The target is the divalent-cation tolerance protein CutA from Gammaproteobacteria.

Target sequence: MSNHIILFCTCPDQNTASSIAHTLIGENFAACVNILPGLTSVYRWQDRIETAQEYLLLVKTRRDIYPQVERCIQEAHPYELPEIVAVSVEHALPEYLKWIDSCLSK

Starting binder sequence: GPPPVEEAKRQLRRRGERRARILRRVAEHHSSPEEYRRVGVHVAKRAYRAFMFNYGRSEELREFIRKIYEELAEEVERLVEAIRRR

Backbone model:
């Protein structure tokens, strides 16, 4: 099991997603950030089930960088309680992991 | 333990004010008032949900949270109008 993680974060609009993604890359906190449009979130609002259109960030980084990624997202994110969830990379192409490492701050 | 009611209200005011500042910043990057309203309303609802989860232990606090939510919703509508005027 590698020290690498993929972090999921949902954003309410493209400008938020882009701003966070560019900051994470510019600070060397992530090797790559995918921005996926077309996300429909389904949730309960009071007595109703409602939907929202959102954007999904997939952040490729490492466990040791996670606190800096979390802080960066929290500072910029419009939601009071943003979705910030990471999973460990169980398997990956070794050269890809080396590339991720080359992109990250120490 | 949970903060006393008056401290919880102070924390809620600070967090509500932060959400309002962020809503204004988000509006700067929108040109469509309809799209901004959709985003801003959702942001306000997410704040309400988080505040209720973290602070909504009594009717007094829940009423205070509803007041903050109404203020955020009003700010969204003011910002929608500001975008429309640009």
């Amino acid at each position: 099991m590698s020290n690498h993680i993929i972090l999921f974060c949902t954003c309410p609009d493209q400008n938020t997603a882009s701003s966070i993604a560019h900051t994470l890359i510019g600070e060397n906190f992530a090797a790559c950030v995918n921005i996926l449009p077309g996300l429909t979130s389904v949730y309960r609002w009071q007595d109703r089930i409602e939907t929202a259109q959102e954007y999904l960030l997939l952040v490729k980084t490492r466990r040791d960088i996670y606190p800096q990624v979390e802080r960066c997202i929290q500072e910029a994110h419009p939601y009071e309680l943003p979705e910030i969830v990471a999973v460990s990379v169980e398997h990956a192409l070794p050269e890809y992991l080396k590339w991720i490492d080359s992109c990250l701050s120490k | 333990g949970p903060p006393p009611v008056e401290e919880a209200k102070r924390q809620l005011r600070r967090r509500g004010e932060r959400r309002a500042r962020i809503l204004r910043r988000v509006a700067e990057h929108h040109s469509s008032p309809e799209e901004y309203r959709r985003v801003g309303v959702h942001v306000a609802k997410r704040a309400y949900r988080a505040f209720m989860f973290n602070y909504g232990r009594s009717e007094e606090l829940r009423e205070f949270i509803r007041k903050i939510y109404e203020e955020l919703a009003e700010e969204v509508e003011r910002l929608v109008e500001a975008i429309r005027r640009r």

All structures and binding effects described here are computed predictions, with no laboratory measurement behind them.

The first round makes the change R15->K in the binder's first helix, and it is expected to hurt relative to the starting design, our initial reference. Lysine packs against target E80 and forms a salt bridge with it, just as arginine does. Nearby, however, binder R18 and R19 lose their hydrogen bonds to the target backbone at E75 and H77. Charge alone may not be enough to keep this stretch of helix seated.

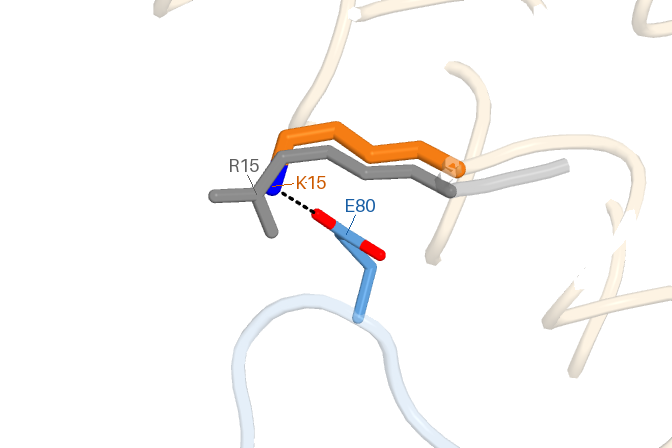
R15->K beside target E80, with the old side chain in gray, the new one in orange and the target in blue. Each close-up shows one of several predicted models, with close polar atoms joined by dashes; the text goes by what most predictions agree on, which may be fewer bonds.

Y69->E, in the third helix, is also expected to hurt. The tyrosine lies against target W45, whereas glutamate finds no lasting contact. A short, charged side chain is probably a poor substitute for a ring when it comes to covering a tryptophan.

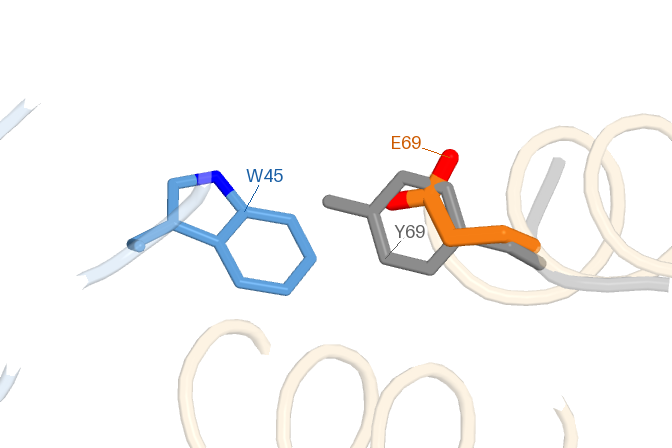
Y69->E shown with target W45.

In the second helix, A50->G is expected to make little difference. Alanine rests on target E80, while glycine only grazes E80 and L81. Elsewhere the contacts shift both ways: binder V43 reaches target P12, for instance, while binder R19 stops packing against target E80. The starting design remains the reference.

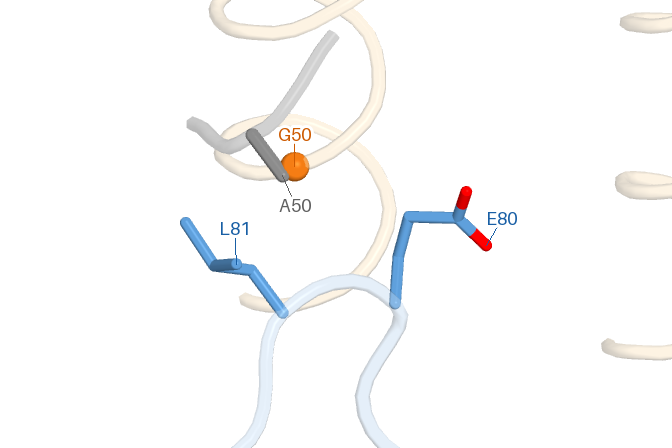
A50->G next to target E80 and L81.

At the same position, A50->L is expected to hurt. Leucine adds target L81 to alanine's contact with E80, but binder H42 stops packing against target Y43, and binder R18 and R38 switch to different partners on the target backbone. The added contact may come at the price of a less favorable fit elsewhere.

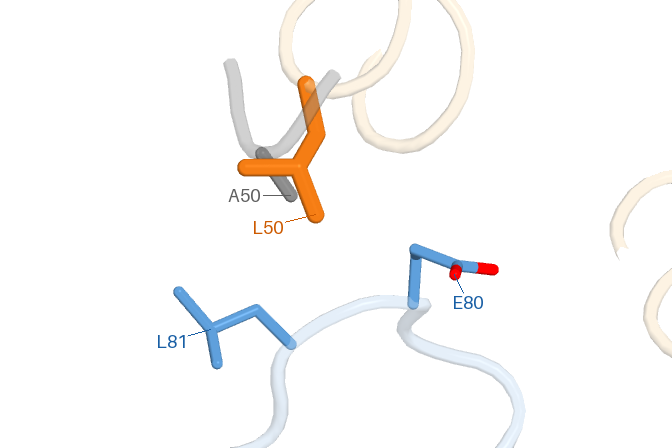
A50->L with target E80 and L81.

The next round combines H42->F, R46->E and A50->M, and the expected effect is neutral. Phenylalanine keeps histidine's packing against target Y43, A52 and Y79 and adds E54, but cannot hydrogen-bond to the tyrosines. Glutamate gives up arginine's salt bridge to target E54, keeps its contacts with Y79 and the L81 backbone, and also engages E80. Methionine extends to target L81. Gains and losses could be cancelling, and none of the changes is kept.

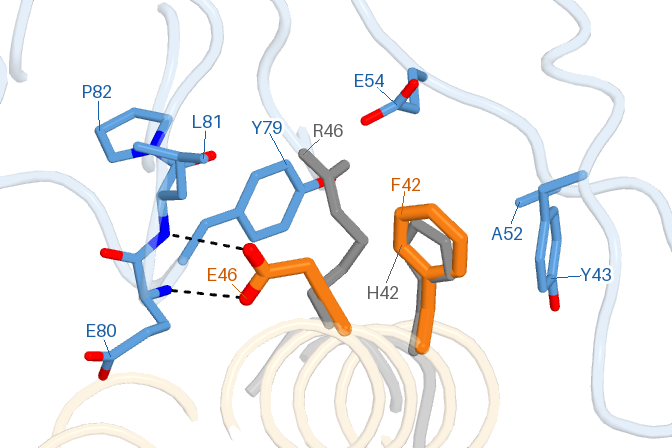
H42->F and R46->E among target Y43, A52, E54, Y79, E80 and L81.

With R49->Y, binding is expected to stay about the same. The arginine merely brushes target Y43, whereas the tyrosine lies against target W45 and hydrogen-bonds to E50. Binder M52 also reaches that tryptophan, but binder K45 and Y69 come off it. This looks like exchanging one way of covering the ring for another, and the reference stands.

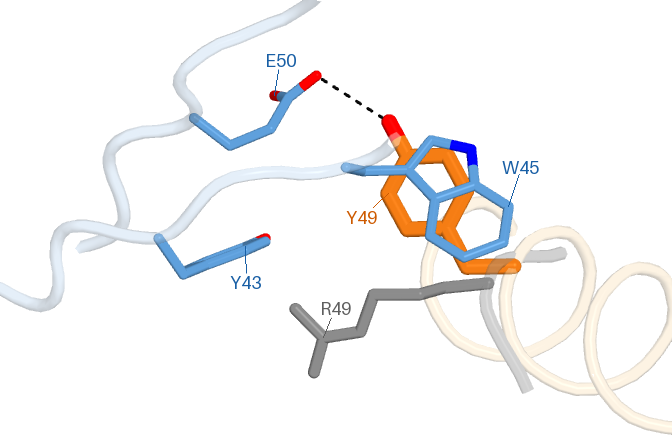
R49->Y with target Y43, W45 and E50.

R46->K is expected neither to help nor to hurt, and is not adopted. Lysine still lies along target Y79 but lacks arginine's salt bridge to E54 and its hydrogen bond to the L81 backbone. Those polar contacts seem to be worth less than they look, perhaps because forming them means giving up good interactions with water.

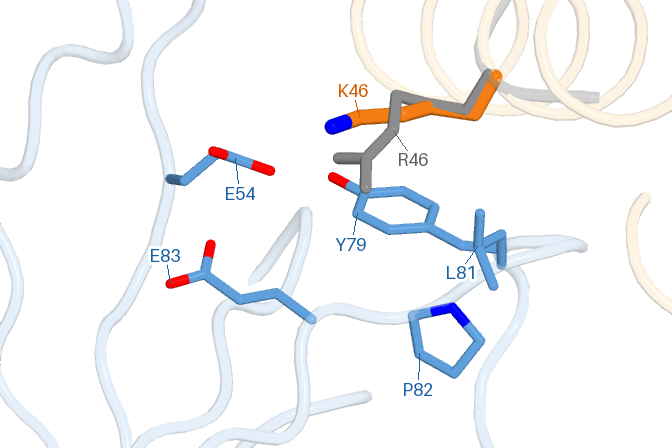
R46->K near target E54, Y79 and L81.

Further along the second helix, N54->R is expected to help. Asparagine has no steady partner on the target, while the longer arginine reaches target E80, packing against it, pairing with its carboxylate and hydrogen-bonding to its backbone. That plausibly outweighs the loss of the bond from binder R38 to the backbone of target Q53. This variant becomes the reference.

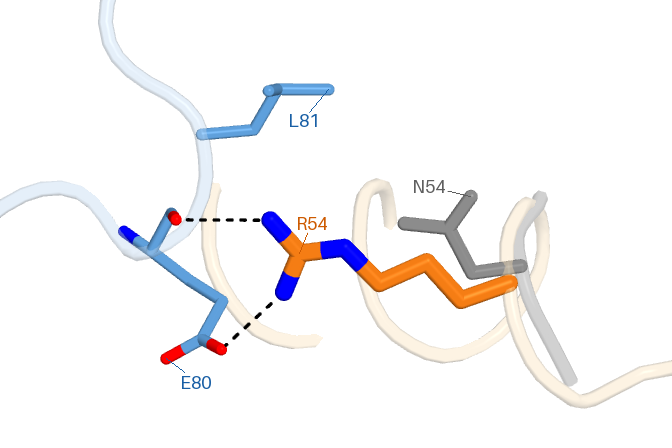
N54->R beside target E80 and L81.

On that background, V43->G, A47->T and Y69->W together are expected to hurt badly. Valine sits against target P78 and Y79, which glycine scarcely reaches, and binder I22 also loses its contact with that proline. Threonine makes firmer contact with target E80 than alanine does, and tryptophan stays on target W45. The glycine is the natural suspect, since it removes packing and tends to destabilize helices, but this round does not isolate it.

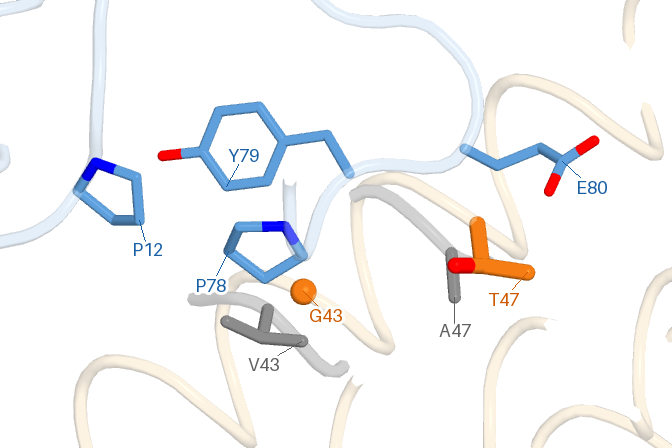
V43->G and A47->T with target P12, P78, Y79 and E80.

Back in the first helix, I22->A is expected to help. Alanine still touches target P78, as isoleucine does, and now binder V26 meets that proline too, while binder R19 packs against target Y79. The smaller side chain may let the helix settle more snugly against this target loop. The new reference carries both I22->A and N54->R.

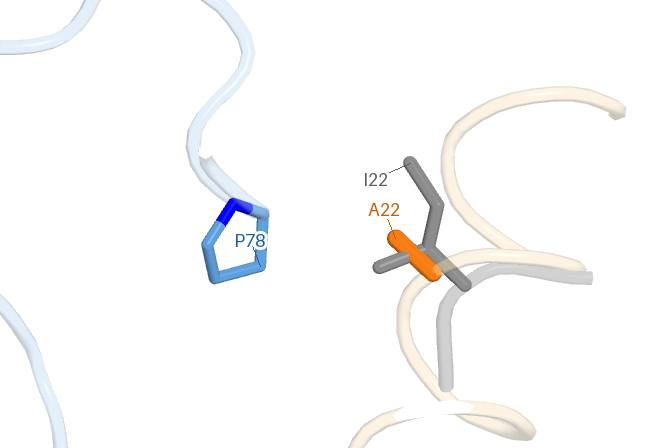
I22->A against target P78.

The change V43->A is expected to hurt. In the reference, valine spans target P12, P78 and Y79, whereas alanine reaches only Y79, and nothing is gained elsewhere. The two prolines and the tyrosine offer a largely nonpolar surface that apparently needs more than a methyl group to cover it.

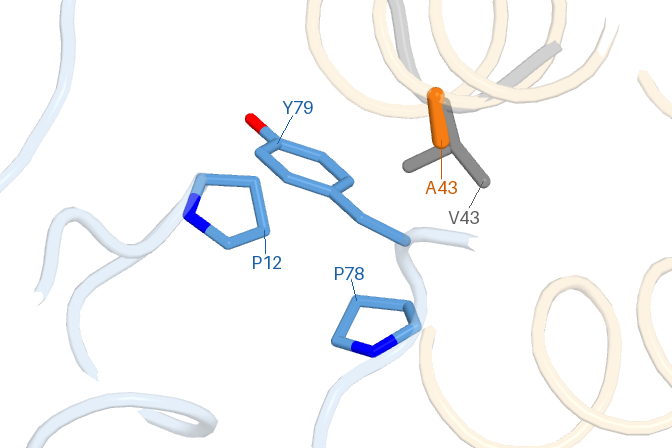
V43->A facing target P12, P78 and Y79.

Taken together, R15->E, A50->E and R54->P are expected to hurt severely. All three original residues contact target E80, the arginines through salt bridges. The variant cannot be placed reliably on the target, so there are no new contacts to read. Removing two positive charges and bringing two negative ones toward a glutamate should be unfavorable, and proline may also distort the helix, though the share of each is unknown.

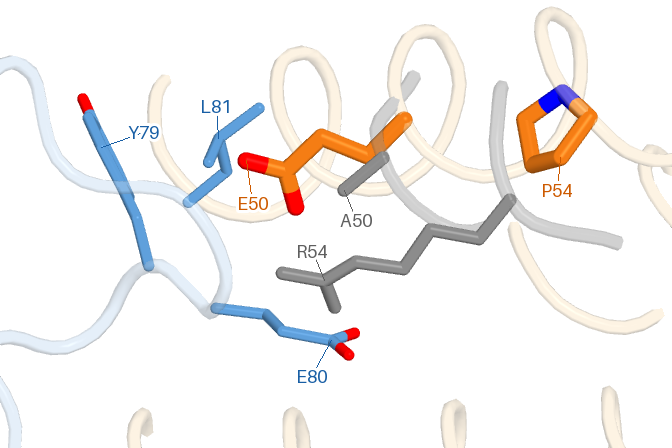
A50->E and R54->P with target Y79, E80 and L81.

The combination of H42->L, V43->I and R49->N is expected to help. Leucine gives up histidine's hydrogen bond to target Y79 but packs more widely, adding P12 and E54 to Y43, A52 and Y79. Isoleucine covers the same target residues as valine with an extra carbon. Asparagine hydrogen-bonds to the backbone of target R44, where arginine has no stable contact. Fuller nonpolar packing and the new bond could both contribute, and all three changes enter the reference together.

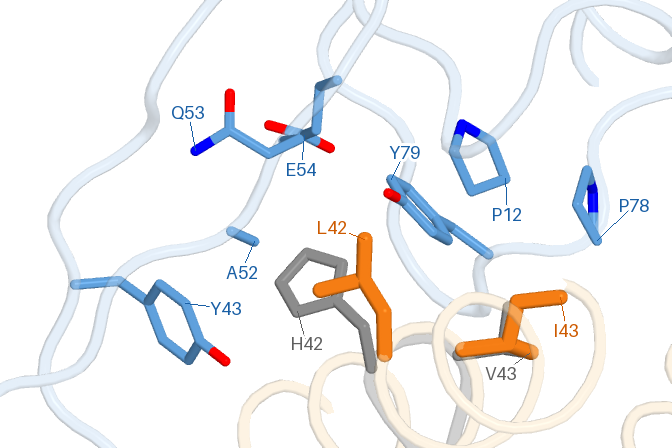
H42->L and V43->I among target P12, Y43, A52, E54, P78 and Y79.

Next come R46->V, Y48->K and F51->H, which are expected to hurt a great deal. In the reference, the arginine engages target E54, Y79 and L81, the tyrosine lies on target W45 and Q46, and the phenylalanine rests on target E80. No trustworthy arrangement of the complex emerges for the variant. Losing several large packing groups at once is a plausible cause, but contacts cannot confirm it.

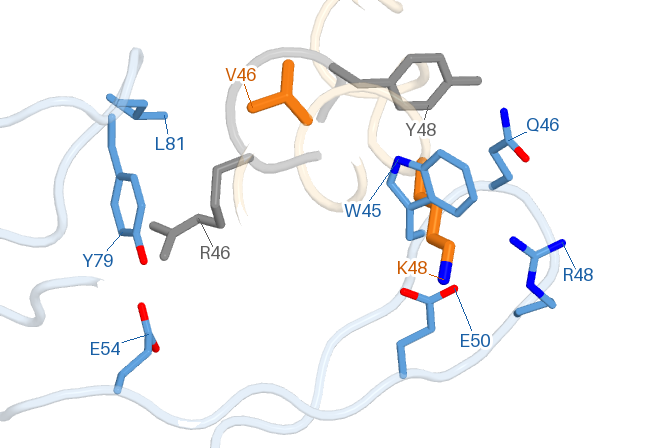
R46->V and Y48->K, with the variant laid onto the reference's pose, near target W45, Q46, E54, Y79 and L81.

A50->V is expected to leave binding much as it is. Valine keeps alanine's contact with target E80 and adds L81, and the backbone of binder H29 gains a hydrogen bond to target N15. As in the earlier rounds at this position, reaching target L81 brings no evident benefit, so alanine stays.

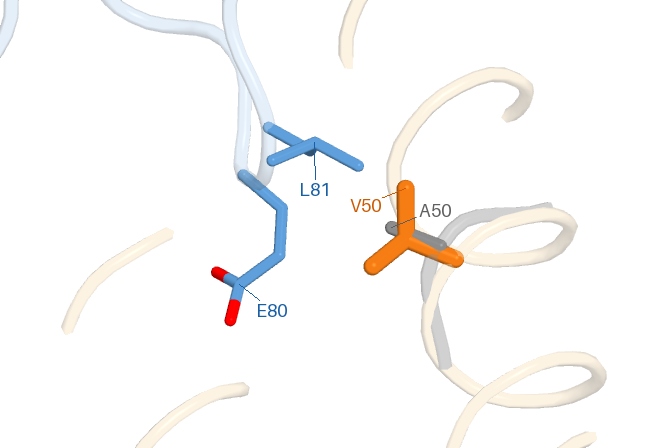
A50->V alongside target E80 and L81.

A round with R25->Y, I43->R and F51->R is expected to hurt sharply. Tyrosine loses arginine's hydrogen bond to the backbone of target A76 and finds no replacement. Binder R43 touches target P78 and Y79 but no longer P12, and binder A22 and V26 both come away from target P78. Binder R51 gains a salt bridge to target E80 while binder R15 loses its own. A long, charged side chain at position 43 may be disrupting the nonpolar patch, although the other changes could share the blame.

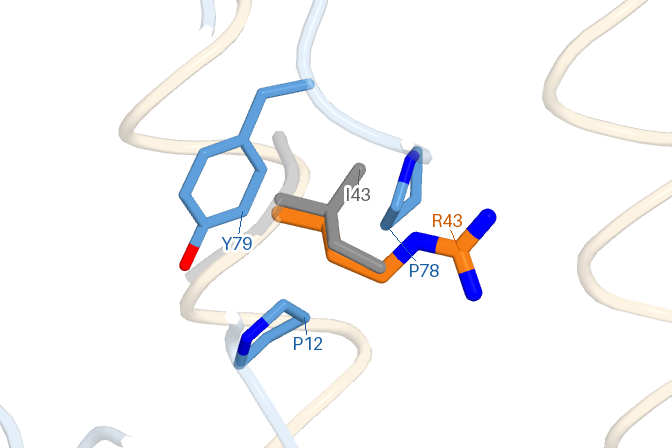
I43->R with target P12, P78 and Y79.

For R54->F, no real difference is expected. In the current reference the arginine makes only its salt bridge to target E80, and phenylalanine trades that for packing against target L81. The position seems able to use either the charged or the nonpolar part of this loop. Arginine is retained.

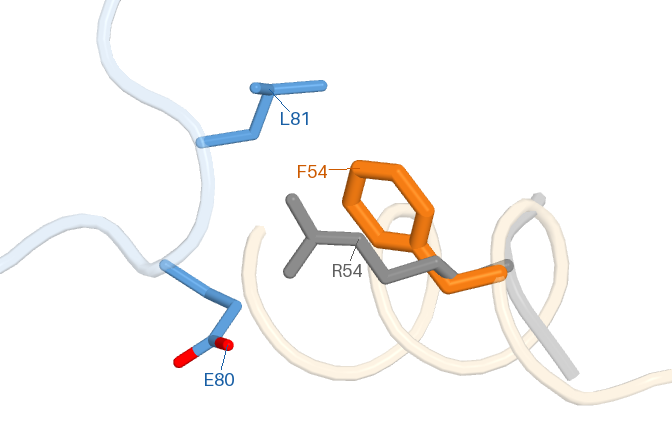
R54->F next to target E80 and L81.

R46->N is likewise expected to be neutral. Asparagine loses the salt bridge to target E54 but stays against Y79 and hydrogen-bonds to the backbone of E80 as well as L81. Binder A50 picks up target L81, while binder I43 slips off target P12. As with lysine, the salt bridge appears dispensable, and the reference is unchanged.

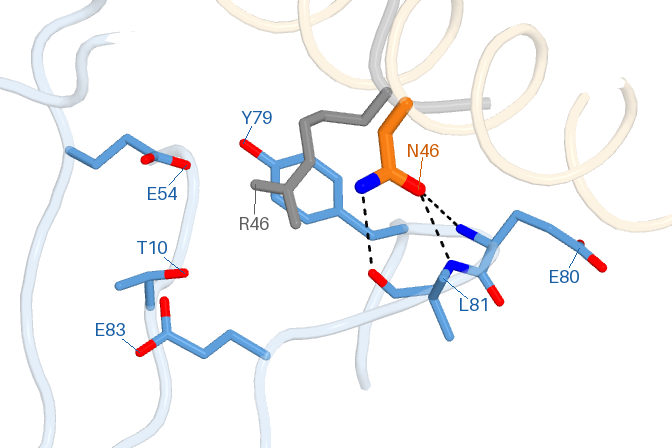
R46->N near target E54, Y79, E80 and L81.

The best design of the series therefore carries I22->A, H42->L, V43->I, R49->N and N54->R. It is predicted to bind far better than the starting design, with a confidently modelled interface.

Its sequence: GPPPVEEAKRQLRRRGERRARALRRVAEHHSSPEEYRRVGVLIAKRAYNAFMFRYGRSEELREFIRKIYEELAEEVERLVEAIRRR

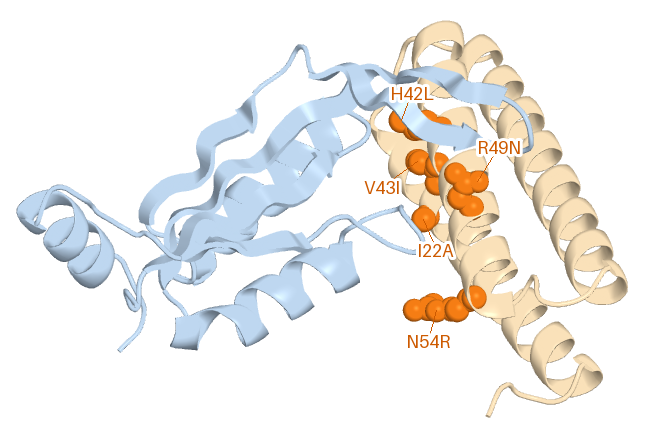
The whole final complex, with the target in pale blue, the binder in pale orange and the side chains that differ from the start as orange spheres.

Against this target, the predictions favor a nonpolar center over target P12, P78 and Y79. Binder position 43 suits a branched aliphatic residue, valine or isoleucine, and the best design pairs it with leucine at 42, although that leucine is never tested alone. On the first helix, alanine is preferred to isoleucine at 22, where it shares target P78 with binder V26.

Beside that center, target E80 is met by binder R15, R19 and R54, with binder A50 and F51 packed against it. Arginine is favored over lysine at 15, and position 54 benefits from a side chain large enough to reach the loop, with phenylalanine doing about as well as arginine. Target W45 is covered by binder K45, Y48 and Y69, and the predictions favor keeping the aromatic ring at 69. Binder position 46 is more forgiving, accepting lysine or asparagine, both of which keep the contact with target Y79.

The predictions argue against shrinking binder position 43 or putting glutamate at 69, and they give no reason to enlarge position 50. On the less direct evidence of combined changes, they also disfavor a charge at 43, acidic residues facing target E80, proline at 54 and stripping the large side chains from 46, 48 and 51 at once.